# A helical minibinder against a RapZ C-terminal domain-containing protein

The starting design is a 65-residue minibinder that lays two helices against its target, a RapZ C-terminal domain-containing protein.

Target sequence: MAVLFQSFGFKNGIPSDADFIFDVRCLPNPFWVESLRVHTGLEEPVIDFLKDDPAVTEMVSDISAFIEKWLPRFESAQRSYMTIAIGCTGGQHRSVYICKTLGELFTSKLERVQVRHRELHE

Starting binder: MSEKQRIVWEMINYVDEIGDDAWYELYEEEKKENSDKEKIKMLKSELKILKKMHEFLMKIKKALQ

A model of the two together, with the target as the first chain:
């Protein structure tokens, strides 16, 4: 069983092939902190801003618990993988951080975990 | 969520979207060898206004809770 975590920006449209979509725009937006604007959710300044916020930590925990609950049911339905899409406005900060964090949490638990950041250049 | 709360949430999302677009345009213009200084000035002014709008909308959001 495999999981794909995909970050995206709502301004660029919702991914059509996601099994679950989580809108995280209710979380603090690093964009309005000028020094963070140029960075992504993969870079330490944004990571530090988001990891220190209790609501962000709670959101990651709740999505993680949701995946753990429903992943066995996808396996029972003979699904080969599950796609989790996480969206914020531009797909640069909040969704990227959360996808990265979920990917790290599940890498030791699952055979295959993929993380893709739709709005970032790899 | 009340209608007023929904409208304020949508306004915050719209301000975020416009701000993100203005920032991208500013970032790309500033990278140009022969950048348009008036365009840069306008975009910086727009971002300052949008930040004030964002701060105001966040106060309204808090007041409606």
């Amino acid at each position: 069983m495999a999981v794909l975590f995909q970050s995206f920006g709502f301004k660029n449209g919702i991914p059509s092939d996601a099994d679950f979509i989580f809108d995280v725009r209710c979380l603090p937006n690093p964009f309005w902190v000028e020094s963070l604007r140029v960075h992504t959710g993969l870079e330490e300044p944004v990571i530090d801003f988001l990891k220190d916020d209790p609501a962000v930590t709670e959101m990651v925990s709740d999505i993680s618990a949701f995946i753990e609950k429903w992943l066995p049911r996808f396996e029972s339905a003979q699904r080969s993988y599950m796609t989790i899409a996480i969206g914020c406005t531009g797909g640069q900060h909040r969704s990227v951080y959360i996808c990265k964090t979920l990917g790290e949490l599940f890498t030791s638990k699952l055979e295959r975990v993929q993380v893709r950041h739709r709005e970032l250049h790899e | 969520m009340s209608e007023k709360q929904r409208i304020v949430w949508e306004m915050i999302n719209y301000v975020d979207e416009i701000g993100d677009d203005a920032w991208y345009e500013l970032y790309e213009e500033e990278k140009k060898e022969n950048s348009d200084k008036e365009k840069i000035k306008m975009l910086k002014s727009e971002l300052k206004i949008l930040k004030k709008m964002h701060e105001f909308l966040m106060k309204i959001k808090k007041a409606l809770q």

Helix 1 supplies most of the interface. Its Trp9 and Asn13 rest on target Arg25, while Glu17, Asp20 and Asp21 gather around Lys11 in a target loop. Binder Asp16 hydrogen-bonds to target Asn29 and Trp32, and binder Trp23 covers target Phe31, Arg37 and Val38. Helix 2 leans on the target's aromatic pair, Phe31 and Trp32.

All structures and mutational effects here come from computation, not experiment. Each mutant is compared with its parent, the best design so far.

## Tyr24→Glu

Tyr24, on helix 1, has no steady contact with the target. Glutamate here is computed to be favorable and is carried forward. It forms a salt bridge with target Lys11, which probably outweighs the loss of a hydrogen bond between binder His54 and target Trp32.

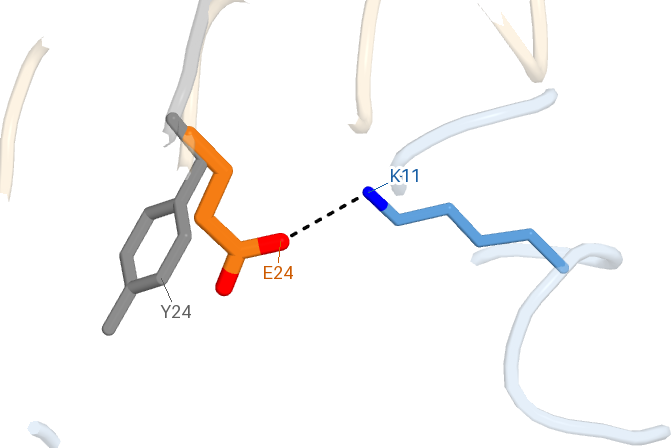
Tyr24→Glu beside target Lys11, with the old side chain gray, the new one orange and target residues blue. The close-ups each come from a single predicted structure, whose polar contacts are dashed; only those that persist from model to model count as bonds in the text.

## Asp16→Leu

Besides its hydrogen bonds to target Asn29 and Trp32, Asp16 lies against target Thr89. The leucine mutant ranks far worse than the parent. It cannot be placed on the target with confidence, plausibly because leucine, though similar in size, has no side-chain oxygens to accept those bonds.

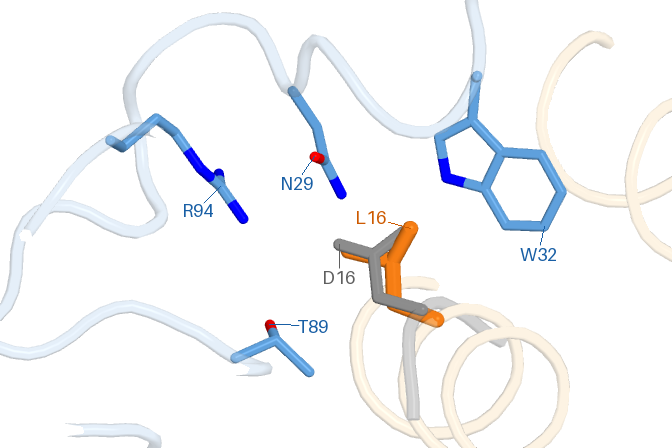
Asp16→Leu overlaid on the parent's pose, with target Asn29, Trp32, Thr89 and Arg94.

## Trp23→Leu

The indole of Trp23 spans target Phe31, Arg37 and Val38. Replacing it with leucine is expected to reduce affinity sharply. Leucine still meets target Phe31 and Arg37 but misses Val38, suggesting that this patch needs breadth as well as hydrophobicity.

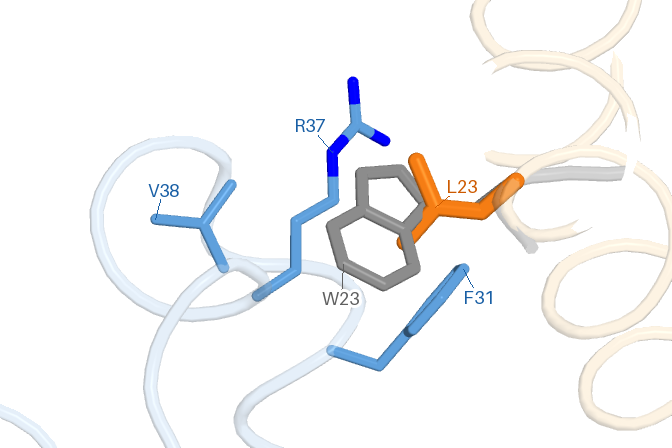
Trp23→Leu with target Phe31, Arg37 and Val38.

## Asp16→Ile, Leu47→Val and Lys51→Arg

The hydrogen-bonding Asp16 changes along with two helix 2 residues, Leu47 on target Phe31 and Lys51 on target Trp32. The calculation strongly disfavors the combination and yields no reliable pose. Losing the carboxylate could be enough, judging by Asp16→Leu, though the other mutations may contribute.

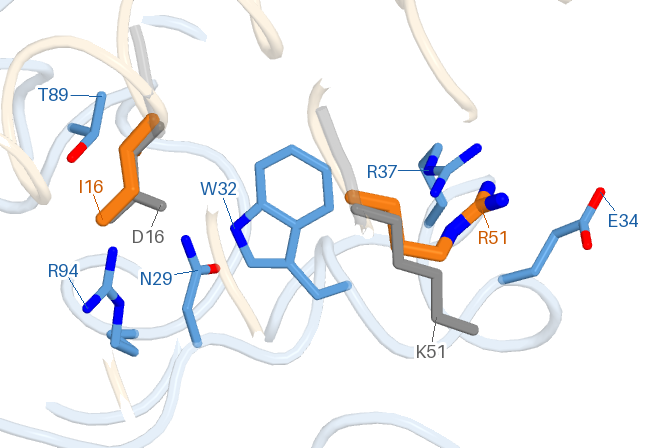
Asp16→Ile and Lys51→Arg overlaid on the parent's pose, near target Asn29, Trp32, Arg37 and Thr89.

## Glu17→Asp, Gly19→Ala and Leu47→Met

In the parent, Glu17 lies along target Lys11, Gly19 grazes target Phe31 and Trp32, and Leu47 contacts target Phe31. This mutant ranks worse. Ala19 now meets both rings and Met47 keeps its partner, but Asp17 leaves the lysine and binder Leu50 comes off target Trp32. Those losses may outweigh the gains, which include the restored hydrogen bond from binder His54.

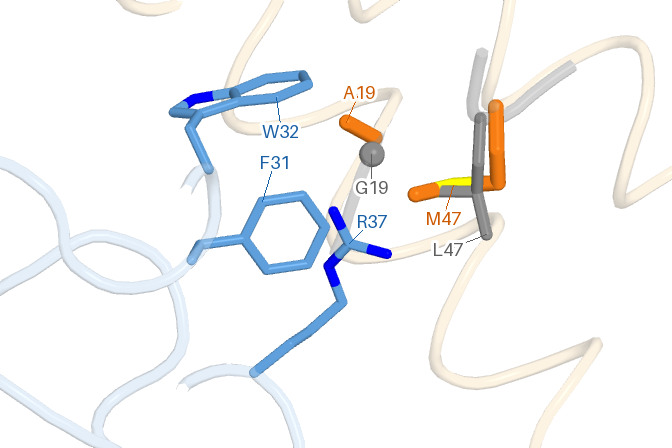
Leu47→Met and Gly19→Ala with target Phe31, Trp32 and Arg37.

## Asp16→Glu, Asp20→Pro and Lys61→Arg

Asp16 bonds to target Asn29 and Trp32, Asp20 pairs with target Lys11, and Lys61, on helix 2, just reaches target Cys26. Together the mutations are computed to be highly unfavorable.

Glu16 trades the original hydrogen bonds for one to target Thr89 and a salt bridge to target Arg94. Pro20 touches target Phe31, Arg61 has no steady partner, and binder positions 20 and 24 both lose their bridges to the lysine. The longer acid probably fits the original site poorly, and proline may also distort helix 1.

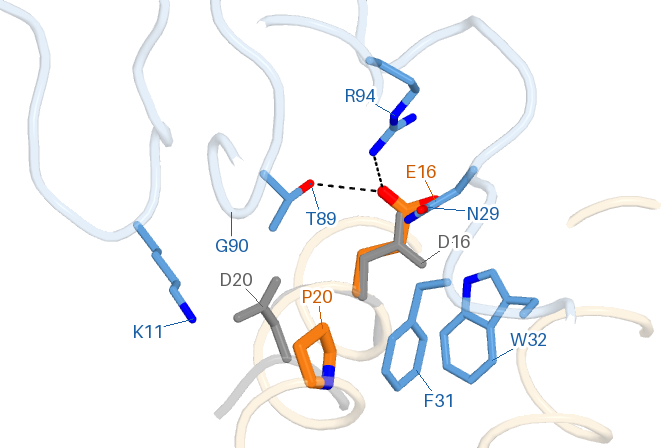
Asp16→Glu and Asp20→Pro with target Lys11, Asn29, Phe31, Trp32, Thr89 and Arg94.

## Asn13→Trp, Val15→Ile and Leu47→Lys

These binder residues sit against target Arg25, Trp32 and Phe31, respectively. The mutant ranks far worse, and its placement is too uncertain to read contacts from. A charged lysine beside target Phe31 is one possible cause, but the three effects cannot be separated.

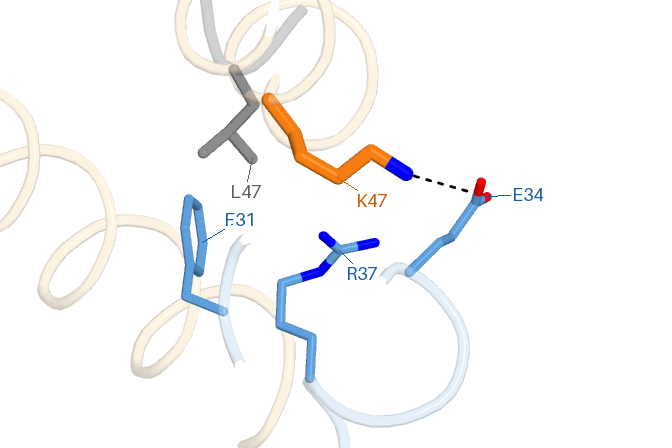
Leu47→Lys with target Phe31, Glu34 and Arg37.

## His54→Asn

His54, on helix 2, rests against target Trp32. Asparagine is computed to be about neutral, so the parent stays. The smaller amide keeps the contact, which suggests that the imidazole itself is dispensable.

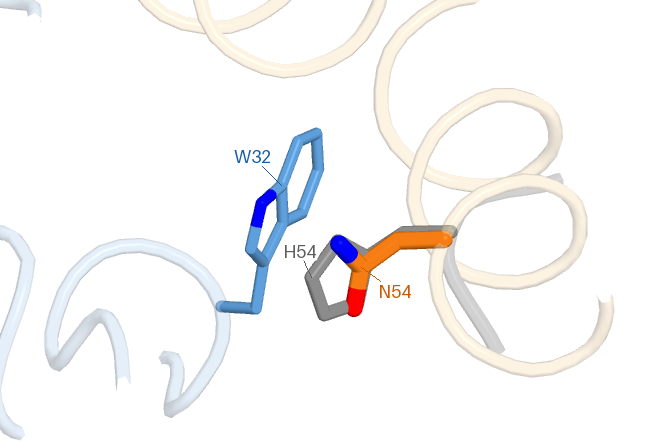
His54→Asn beside target Trp32.

## Trp9→Phe, Asp20→Ile and Trp23→Leu

Trp9 covers target Arg25 and Cys26, Asp20 bridges to target Lys11, and Trp23 spans the patch from target Phe31 to Val38. The set is disfavored by the calculation.

Phe9 retains both partners, and Ile20 gives up the salt bridge while nestling among target Lys11, Phe31 and Thr89. Binder Leu47 loses its hold on target Phe31. Leu23 again misses target Val38 and, given its effect alone, is the likeliest liability.

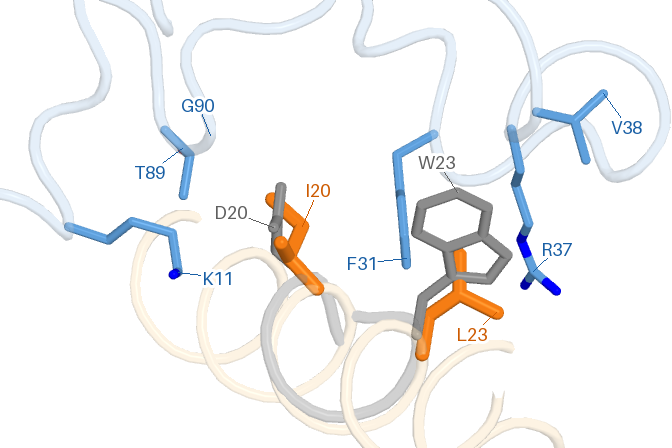
Asp20→Ile and Trp23→Leu with target Lys11, Phe31, Arg37, Val38 and Thr89.

## Trp9→Arg, Asn13→Trp and Leu50→Ala

Trp9 and Asn13 share target Arg25, while Leu50, on helix 2, contacts target Trp32. These mutations are expected to reduce affinity. Trp13 and Ala50 keep their partners, but Arg9 makes no steady contact. Repulsion from the target arginine may be responsible, and alanine also offers less surface than leucine.

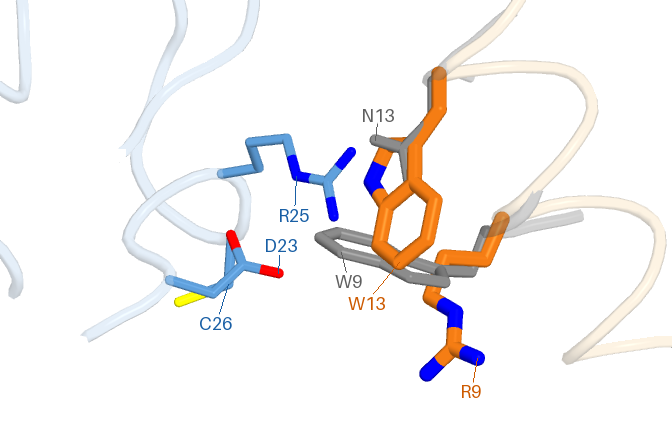
Asn13→Trp and Trp9→Arg with target Asp23, Arg25 and Cys26.

## Glu17→Asp, His54→Arg and Lys61→Gln

Glu17 touches target Lys11, His54 touches target Trp32, and Lys61 brushes target Cys26. The result ranks far worse than the parent. Asp17 again leaves the lysine and Gln61 has no steady contact, yet Arg54 stays on target Trp32 and binder Lys51 gains a hydrogen bond to that residue's backbone. These modest shifts do not explain so large a penalty.

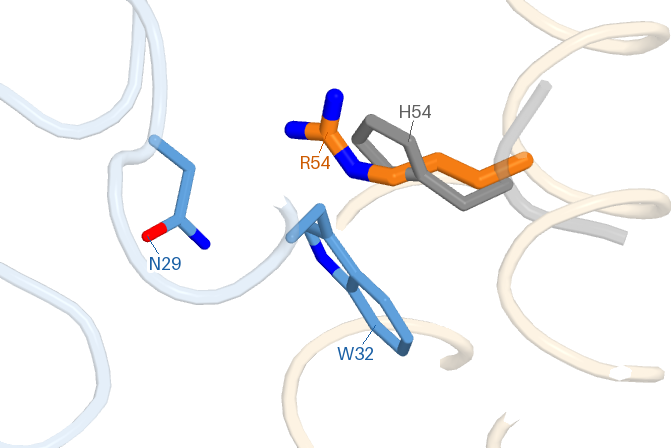
His54→Arg with target Asn29 and Trp32.

## Tyr14→Lys, Asp20→Ile and Glu46→Lys

Of these three, only Asp20 steadily engages the target, through its salt bridge to Lys11. The calculation favors this mutant, and it becomes the parent.

Ile20 fits against target Lys11, Phe31 and Thr89. Binder His54 regains its hydrogen bond to target Trp32, while binder Leu47 loosens from target Phe31. With binder Asp21 and Glu24 still pairing with the lysine, nonpolar packing may be worth more here than another acid. The two new lysines also make the binder less negative, however, so isoleucine cannot take sole credit.

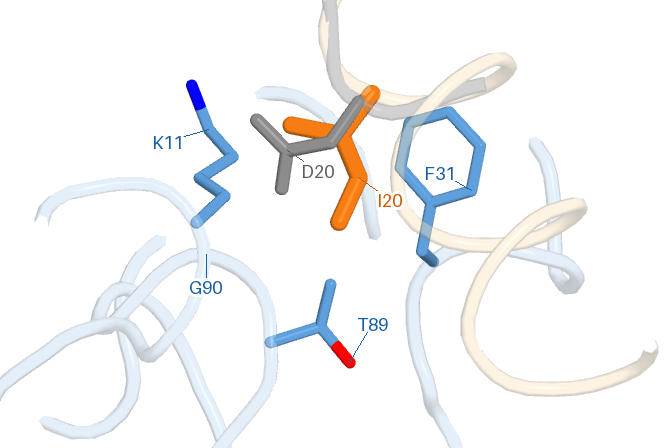
Asp20→Ile with target Lys11, Phe31, Thr89 and Gly90.

## Asn13→Asp, Glu17→Asp and Glu24→Arg

Asn13 lies on target Arg25, while Glu17 and Glu24 both engage target Lys11. The combination is computed to be unfavorable.

Each new residue nevertheless finds a partner: Asp13 and Asp17 form salt bridges with target Arg25 and Lys11, respectively, and Arg24 hydrogen-bonds to the backbone of target Gly90. The cost may lie in replacing the Glu24 bridge with a positive charge near the lysine, or in binder Asp16 slipping off target Thr89.

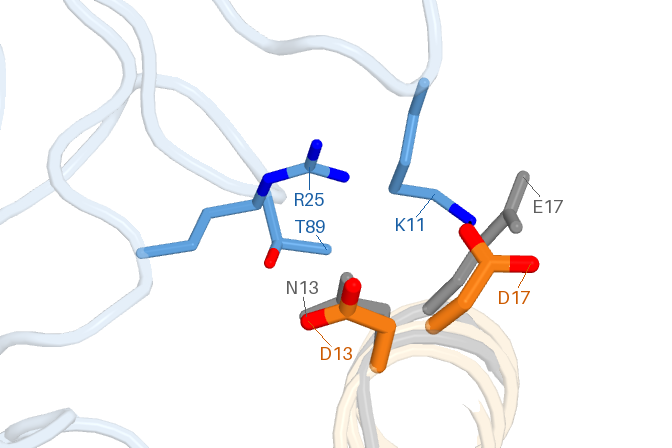
Glu17→Asp and Asn13→Asp with target Lys11, Arg25 and Thr89.

## Gly19→His, Ile20→Met and Leu47→Ile

Gly19 and Leu47 only skim the target's aromatic pair in this parent, and Ile20 contacts target Lys11, Phe31 and Thr89. A large reduction in affinity is expected for this mutant.

His19 presses on both rings, Met20 keeps the same partners, and Ile47 has no steady contact. Binder Asp16 loses both hydrogen bonds, and binder Val15 leaves target Trp32. Bulk at position 19 may wedge this part of helix 1 away from the target.

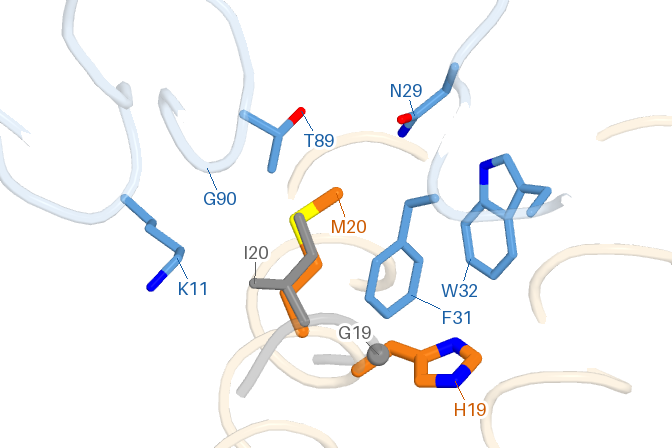
Ile20→Met and Gly19→His with target Lys11, Asn29, Phe31, Trp32 and Thr89.

## Val8→Thr, Tyr27→Gln and His54→Asn

Val8 and Tyr27, on helix 1, lack steady target contacts, whereas His54 touches and hydrogen-bonds to target Trp32. The mutant ranks better, and all three mutations are kept.

Asn54 stays against the indole without the hydrogen bond, and binder Leu47 settles back onto target Phe31. Neither Thr8 nor Gln27 engages the target, and His54→Asn alone is neutral in the earlier parent, so the gain may be indirect. The contacts do not establish its source.

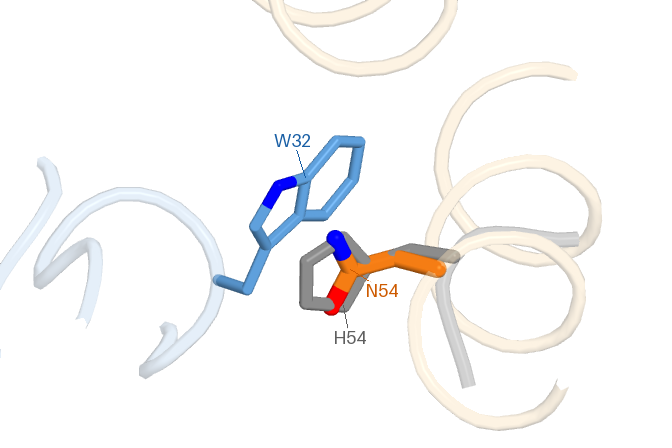
His54→Asn next to target Trp32.

## Asn54→Phe

Asn54 sits against target Trp32. With phenylalanine, the design ranks about the same, and the parent is retained. The ring keeps that contact, and binder Lys51 gains a hydrogen bond to the backbone of target Trp32. Extra aromatic surface apparently adds little here.

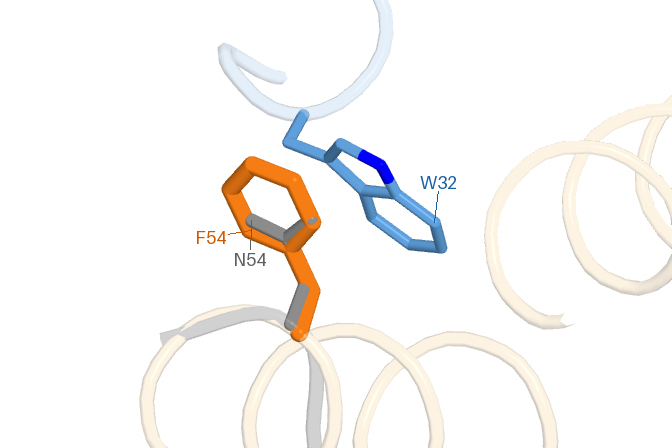
Asn54→Phe beside target Trp32.

## Asp21→Asn

Asp21, on helix 1, forms a salt bridge with target Lys11. The amide is expected to leave affinity essentially unchanged and is not carried forward. Asn21 hydrogen-bonds to the same lysine, which may suffice while binder Glu24 supplies a negative charge nearby.

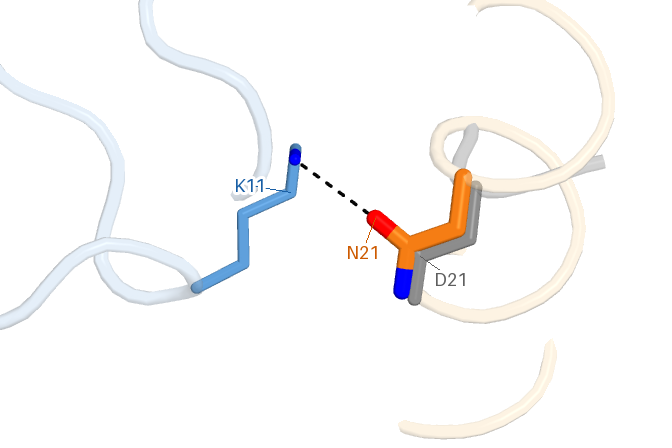
Asp21→Asn beside target Lys11.

## The final design and what the target wants

The best design carries Val8→Thr, Tyr14→Lys, Asp20→Ile, Tyr24→Glu, Tyr27→Gln, Glu46→Lys and His54→Asn. It ranks far better than the starting design, and its interface is predicted with confidence.

Final binder: MSEKQRITWEMINKVDEIGIDAWEELQEEEKKENSDKEKIKMLKSKLKILKKMNEFLMKIKKALQ

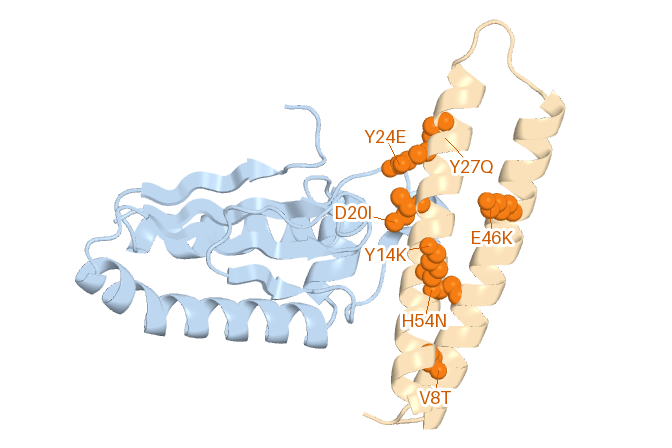
The final complex, with the target pale blue, the binder pale orange and side chains that differ from the start as orange spheres.

The predictions favor a binder built around Asp16 and Trp23: a short carboxylate that hydrogen-bonds to target Asn29 and Trp32, and a broad aromatic ring reaching across target Phe31, Arg37 and Val38. Leucine at either position is strongly disfavored, as is every tested combination that replaces Asp16.

Around target Lys11, they favor a mix of charge and packing. Binder Glu24 is the only gain isolated by a single mutation, Ile20 belongs to a favored combination, and position 21 accepts an acid or its amide. Binder Glu17 is probably best kept long, although aspartate is tested only alongside other mutations.

Elsewhere, the favored designs keep binder Trp9 on target Arg25 and Cys26, and hydrophobic side chains at binder positions 15, 47 and 50 by the target's aromatic pair. Position 54 is more permissive, accepting histidine, asparagine or phenylalanine. On the weaker evidence of combined mutations, the predictions argue against bulk at binder position 19, proline at 20, and positive charge at 9, 24, 47 or 54.